# A nanobody on a helix-turn-helix domain

Let's begin with the surface our nanobody covers: two loops and the neighbouring helices and strands of a bacterial helix-turn-helix type 11 domain-containing protein. Everything I say about structure and binding comes from computation, not measurement.

Here is the target: MELESSEKSSEKIQSLMRRNPLATIQEMATDLGVSTRAIEKQIAKLKEAGQITRIGPDKGGHWKVMASPKKI

And our starting nanobody: QVQLQESGGGLEQPGGSLRLSCATSGVIFRSVNIGWYRQAPGKQRELVATFLISGGILYADFVEGRFTISRDNAKNTVYLQMNGLRPEDTAVYYCHALEQSGGYSGSKTYWGQGTQVTVSS

Computed backbone of the complex, before any changes:
Amino acid sequence: MELESSEKSSEKIQSLMRRNPLATIQEMATDLGVSTRAIEKQIAKLKEAGQITRIGPDKGGHWKVMASPKKI
Amino acid sequence: QVQLQESGGGLEQPGGSLRLSCATSGVIFRSVNIGWYRQAPGKQRELVATFLISGGILYADFVEGRFTISRDNAKNTVYLQMNGLRPEDTAVYYCHALEQSGGYSGSKTYWGQGTQVTVSS
């Protein structure tokens, strides 16, 4: 199942990362009802836009959602 | 072969304290992210506190210094000391271990059975 729209999927992924900074690709895909490939594409987009970042290594690190919506 | 067994939940008054324990087997602490999540009625499961493989500890913002995660490597046990309890802390608390083999796309997740924490006036 593909994502409905880029903006809604982006917000849902960020909300999920805030409550679960250890979320795996599979957990995100299951929660949003989409493929793991769709999640990977959205993550790449969010990283490129500076809206999320990975703290620490990919293995053993965690997600951080940047405060870009309000730009504090 | 990984087993996580929580204990220590119960009923407390606002401002009270509880200490949760998670007995583990088959877990090498420096090889996993290990810690605590909670799920309140009608809400999604959320991180409370976790030790990270990368080192250090991650606390959710809502903890606000009230909870402390700790561990005893000799006993293979992880603890959550909960102080200043509030009604909104009412939830099932789960022990959680995350083993990652290939970054964030390869992983194996383990959950305990959960222990109920209820905070009421």
């Amino acid at each position: 199942m593909e994502l409905e729209s880029s903006e809604k999927s982006s917000e849902k992924i960020q909300s999920l990362m805030r409550r679960n900074p250890l979320a795996t690709i599979q957990e995100m895909a299951t929660d949003l009802g989409v493929s793991t490939r769709a999640i990977e594409k959205q993550i790449a987009k969010l990283k490129e836009a500076g809206q999320i970042t990975r703290i620490g290594p990919d293995k053993g690190g965690h997600w951080k959602v940047m405060a870009s919506p309000k730009k504090i | 072969q990984v087993q996580l067994q929580e204990s220590g939940g119960g009923l407390e008054q606002p401002g009270g304290s509880l200490r949760l324990s998670c007995a583990t087997s088959g877990v090498i602490f420096r090889s996993v992210n290990i810690g605590w999540y909670r799920q309140a009625p009608g809400k999604q499961r959320e991180l409370v506190a976790t030790f990270l493989i990368s080192g250090g500890i991650l606390y959710a913002d809502f903890v606000e210094g009230r909870f402390t995660i700790s561990r005893d490597n000799a006993k293979n046990t992880v603890y959550l000391q909960m102080n200043g309890l509030r009604p909104e802390d009412t939830a099932v608390y789960y022990c959680h271990a995350l083993e990652q083999s290939g970054g964030y796309s390869g992983s194996k997740t383990y959950w305990g059975q959960g222990t109920q924490v209820t905070v009421s006036s």

Numbering runs sequentially along each chain, without an antibody scheme. The nanobody's framework meets target R19, N20 and P21, while CDR1 and CDR2 lie over target L22, G60 and H62. From CDR3, Y104 reaches target I25, K47, R54, D58 and W63.

Each round mutates the nanobody's parent sequence, meaning the best design so far.

## G103->I

We start in CDR3, where G103 only grazes target D58 and K59. Binding after G103->I is predicted to be on par with the parent's. The isoleucine bonds to target I25 through its backbone and rests against I25, R54, D58 and W63. But the binder's Y104 gives up R54 and D58 while finding Q26 and E40, so the loop seems merely to trade contacts. We keep glycine.

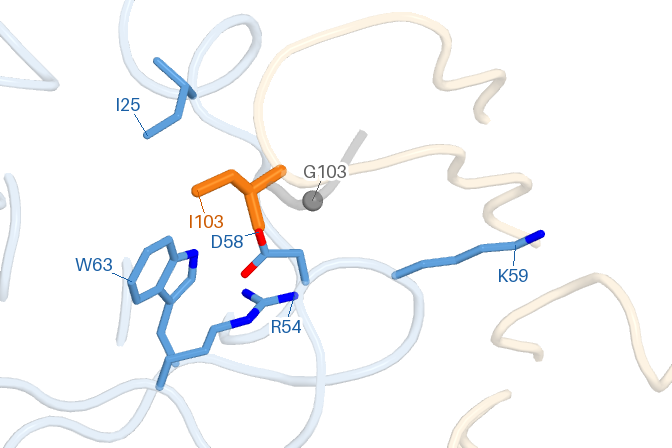
G103->I near target I25, R54, D58, K59 and W63, with the old side chain gray, the new one orange and target residues blue. Here and below, any dashes link polar atoms that lie close in one sampled model; the text counts only contacts that most of the models share.

## Q100->E

Q100, also in CDR3, hydrogen-bonds to the backbone of target G60. With glutamate, the binder is predicted to bind as strongly as the parent, which stays. The bond survives and E100 touches target K59, but opposite charges may gain little if they remain exposed to water.

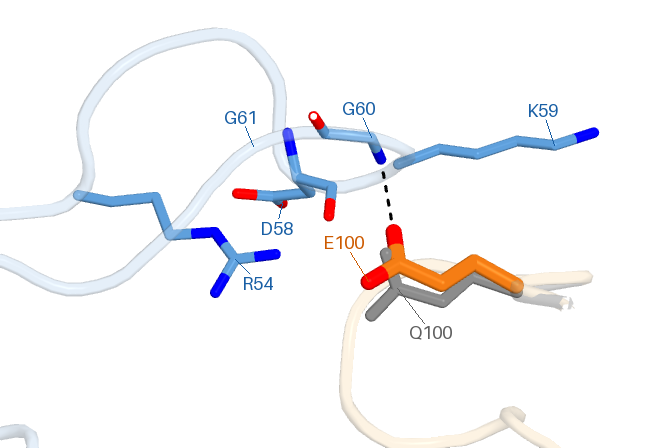
Q100->E near target R54, D58, K59, G60 and G61.

## L98->S

CDR3's L98 leans on target L22 and T24. The predicted verdict on serine is probably neutral, and we leave it behind. S98 holds no lasting contact, and the binder's Q100 loses its bond, suggesting that neither interaction is essential here.

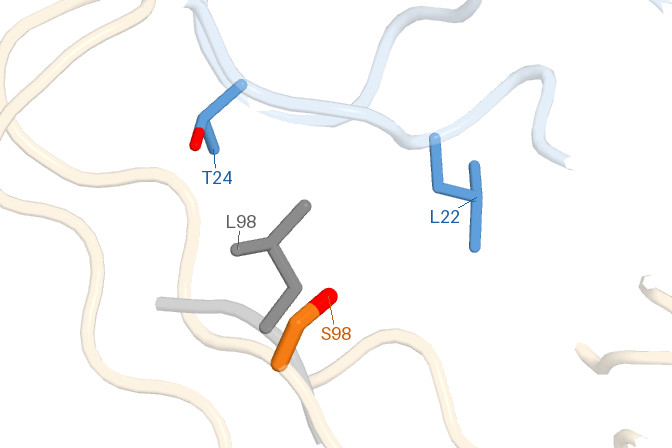
L98->S beside target L22 and T24.

## S101->Y

S101 in CDR3 just brushes target K59. After S101->Y, modelled binding matches the parent's, so serine stays. The ring also only brushes K59, presumably lacking a surface to settle on.

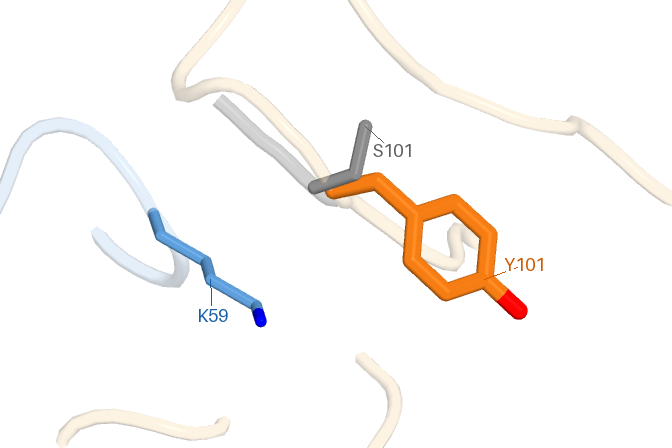
S101->Y beside target K59.

## I53->P

Over in CDR2, I53 sits against target G60. The proline version is expected to bind about as well as the parent, which we retain. P53 still meets G60, which may be all this position needs, although the binder's S54 leaves target P57.

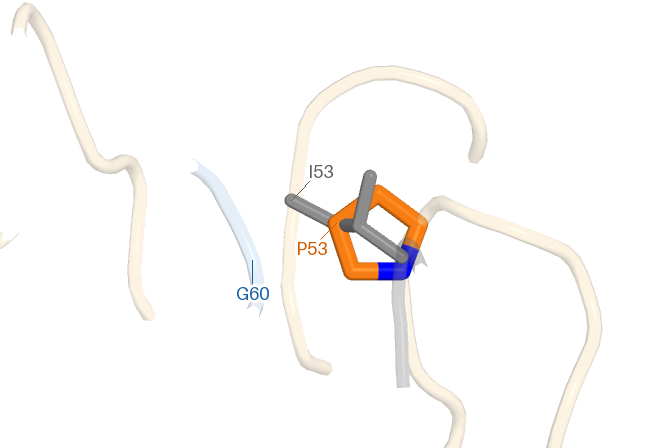
I53->P beside target G60.

## L58->A

CDR2's L58 lies against target P21 and H62. Alanine probably makes a worse binder by prediction, and we drop it. The complex has no reliable modelled arrangement, so I can't describe new contacts. Plausibly, a methyl group is too short to span those two rings.

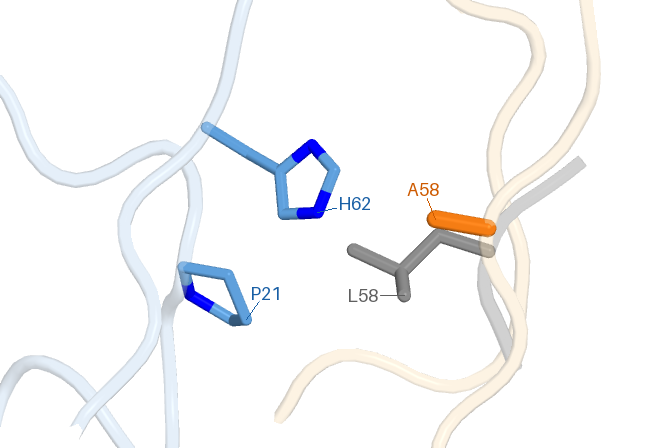
L58->A near target P21 and H62.

## L52->I

L52 in CDR2 skims target L22, G60 and H62. Predicted binding after L52->I is level with the parent's, so leucine remains. Isoleucine settles against H62, but an equally sized hydrophobic group apparently does much the same job.

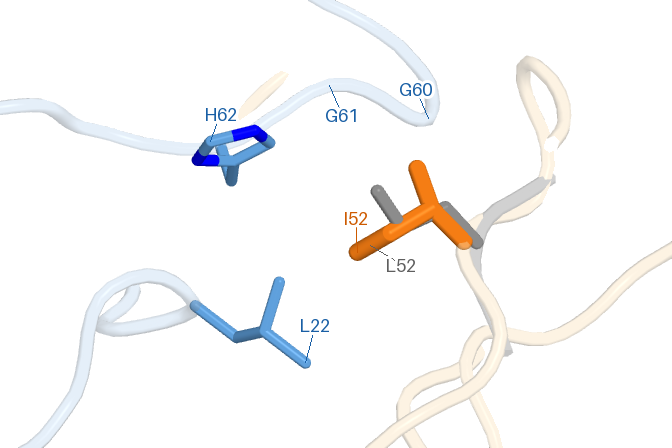
L52->I near target L22, G60, G61 and H62.

## N33->Q

Now to CDR1, where N33 touches target L22. With glutamine, computed binding is as strong as the parent's, and we keep asparagine. Q33 reaches G60 too, and the binder's S54 bonds to that glycine. Its I53 and L98 each lose a contact, however, so gains and losses may cancel.

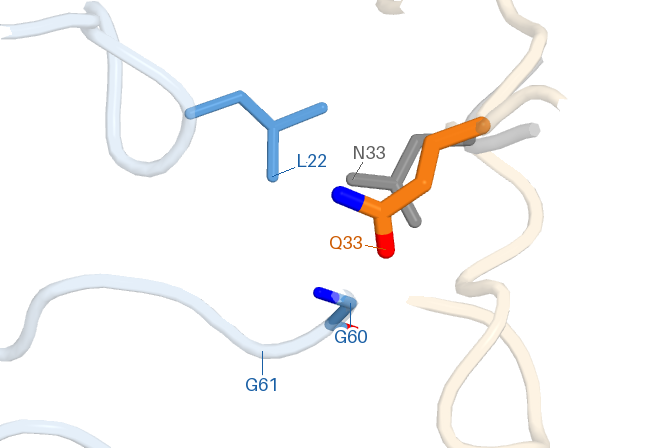
N33->Q near target L22, G60 and G61.

## S101->E

Back to S101 and its glancing contact with target K59. Glutamate is probably neutral for predicted binding, and the parent stands. E101 finds no stable partner despite the nearby lysine, suggesting that this position lies outside the working interface.

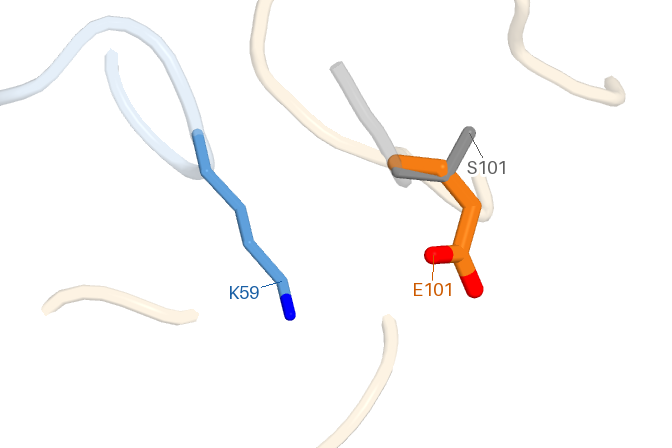
S101->E beside target K59.

## L52->Q

We return to L52, at the edge of target L22, G60 and H62. Binding after L52->Q is predicted to equal the parent's, so we don't adopt it. Glutamine hydrogen-bonds to H62 and the G60 backbone, perhaps only repaying the cost of taking its amide out of water.

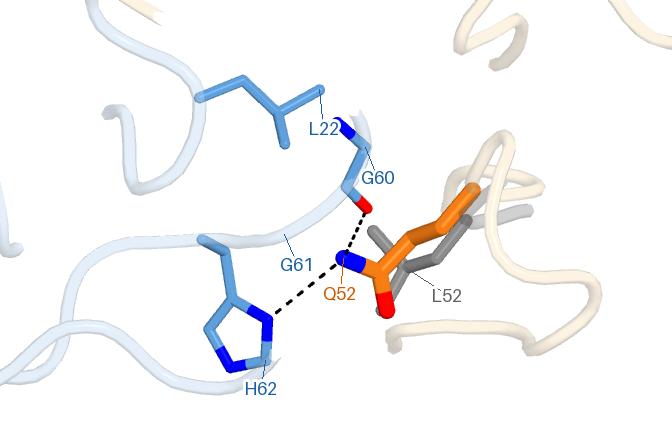
L52->Q near target L22, G60, G61 and H62.

## T50->Y

T50 in CDR2 rests on target L22. The tyrosine variant is predicted to bind more weakly than the parent, and we discard it. No dependable binding geometry emerges. My inference is that the ring crowds a space that suits threonine.

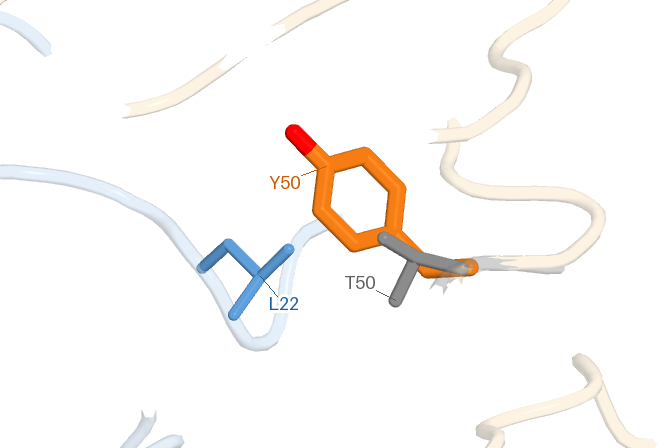
T50->Y beside target L22.

## N33->Y

Again we take N33, which touches target L22. With tyrosine, the prediction is a far better binder, and it becomes the parent sequence. Y33 lies against L22, G60 and G61 and hydrogen-bonds to both glycine backbones, while the binder's L52 settles onto target H62.

Why might this work? Glycines leave their backbone accessible, and tyrosine offers a flat ring with a hydroxyl at its tip. It seems to tie the two target loops together in a way the smaller, flexible glutamine cannot.

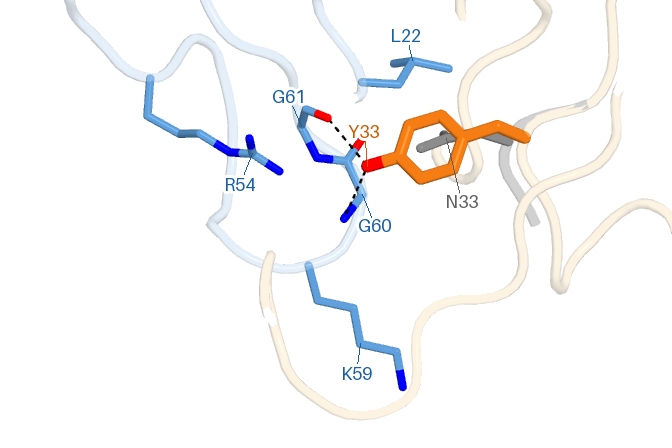
N33->Y near target L22, R54, K59, G60 and G61.

## S105->K

In this parent, CDR3's S105 contacts target I25. Modelled binding after S105->K is better, so we carry lysine forward alongside Y33. K105 forms backbone-to-backbone hydrogen bonds with target I25 and Q26. The binder's S107 also bonds to target T24, and its Q100 to the target's D58 backbone. The benefit probably comes from how the loop sits, since no salt bridge appears.

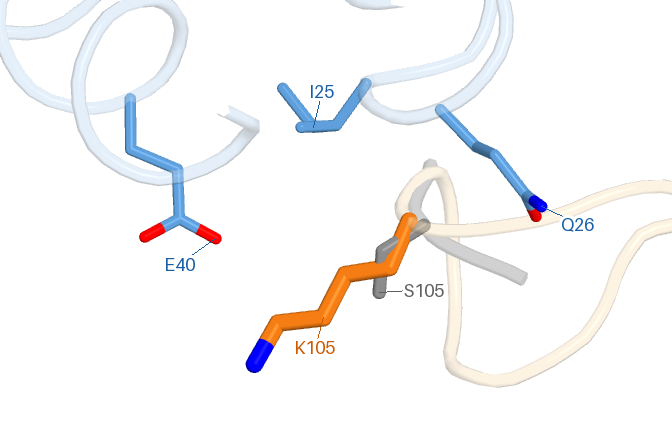
S105->K near target I25, Q26 and E40.

## G103->S

G103 still only grazes target D58 and K59. With serine, the binder is expected to bind more weakly than the parent, so glycine stays. S103 makes no persistent contact, K105 loses both backbone bonds, and Y104 loses its bond to target K47. This loop arrangement may depend on glycine's flexibility. Isoleucine was tolerated, but in an earlier parent and with contacts of its own.

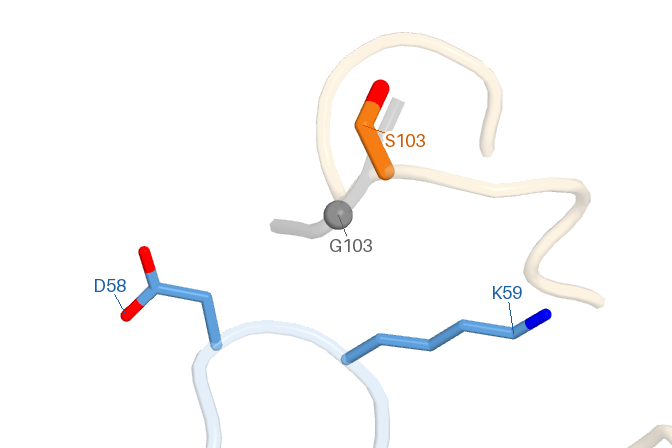
G103->S beside target D58 and K59.

## L52->V

L52 now rests on target H62. Valine gives a far worse binder in the prediction, and we keep leucine. V52 loses H62 and only skims G60, while CDR3's K105 and S107 lose their bonds to target I25, Q26 and T24. Valine may simply be too short, since isoleucine and glutamine both reached H62, albeit in an earlier parent. The local contacts don't explain the distant losses.

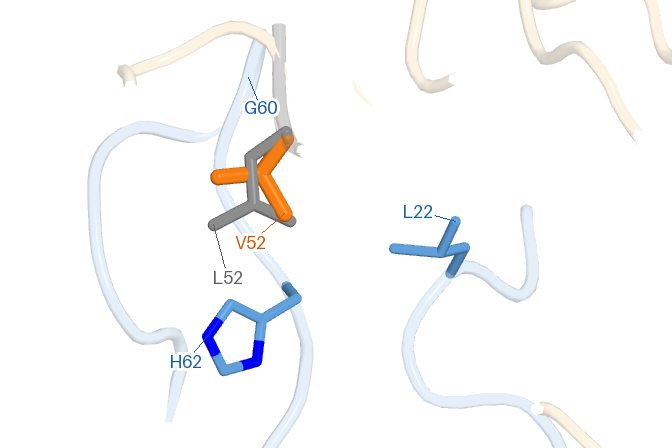
L52->V near target L22, G60 and H62.

## G106->Y

G106 in CDR3 makes only faint contact with target T24 and Q26. Binding after G106->Y is predicted to be better than the parent's, and we adopt it. Y106 lies against Q26, probably adding buried surface where glycine had no side chain to offer.

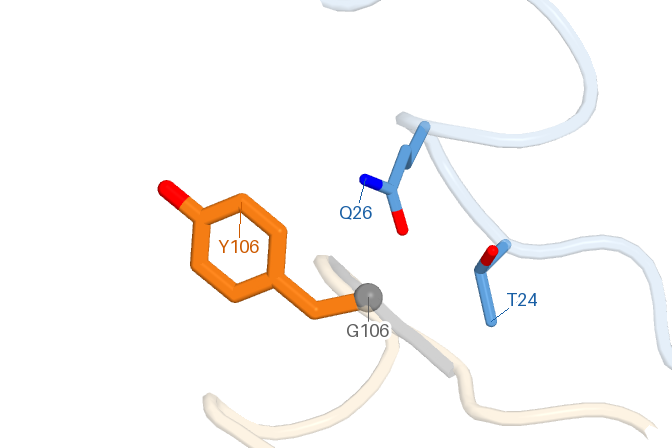
G106->Y beside target T24 and Q26.

## What this target wants

The best design combines N33->Y, S105->K and G106->Y. It is predicted to bind far better than the start, with a confidently modelled interface.

Here is its sequence: QVQLQESGGGLEQPGGSLRLSCATSGVIFRSVYIGWYRQAPGKQRELVATFLISGGILYADFVEGRFTISRDNAKNTVYLQMNGLRPEDTAVYYCHALEQSGGYKYSKTYWGQGTQVTVSS

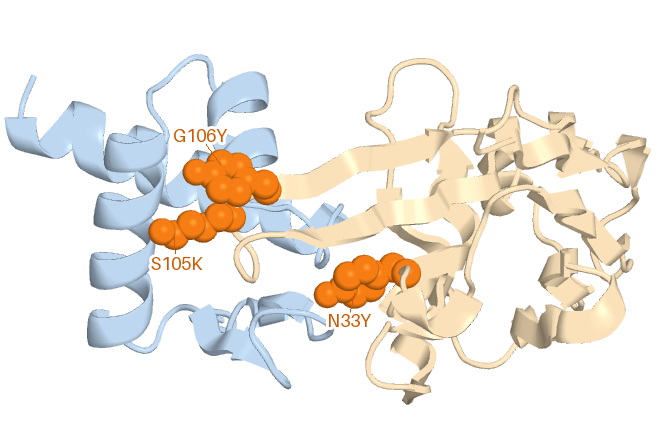
The final complex, with the target pale blue, the binder pale orange and side chains that differ from the start as orange spheres.

So what do the predictions favor? Above all, tyrosine at binder position 33, bridging target L22 and the backbone of G60 and G61. In CDR2, they favor a compact residue such as threonine at 50, enough length at 52 to reach target H62, and leucine's hydrophobic bulk at 58.

In CDR3, they favor G103, K105 and Y106, with the loop's backbone bonded to target I25 and Q26 and a ring against Q26. Binder Y104 contacts the target broadly, and framework Y37, Q44, E46 and L47 hold target R19 to P21, though none of these five was varied.

The predictions argue against a large ring at binder position 50, shortening 52 or 58, and serine at 103. Acidic residues near target K59 bring no evident gain, and the substitutions tried at binder positions 53, 98, 100 and 101 make little difference.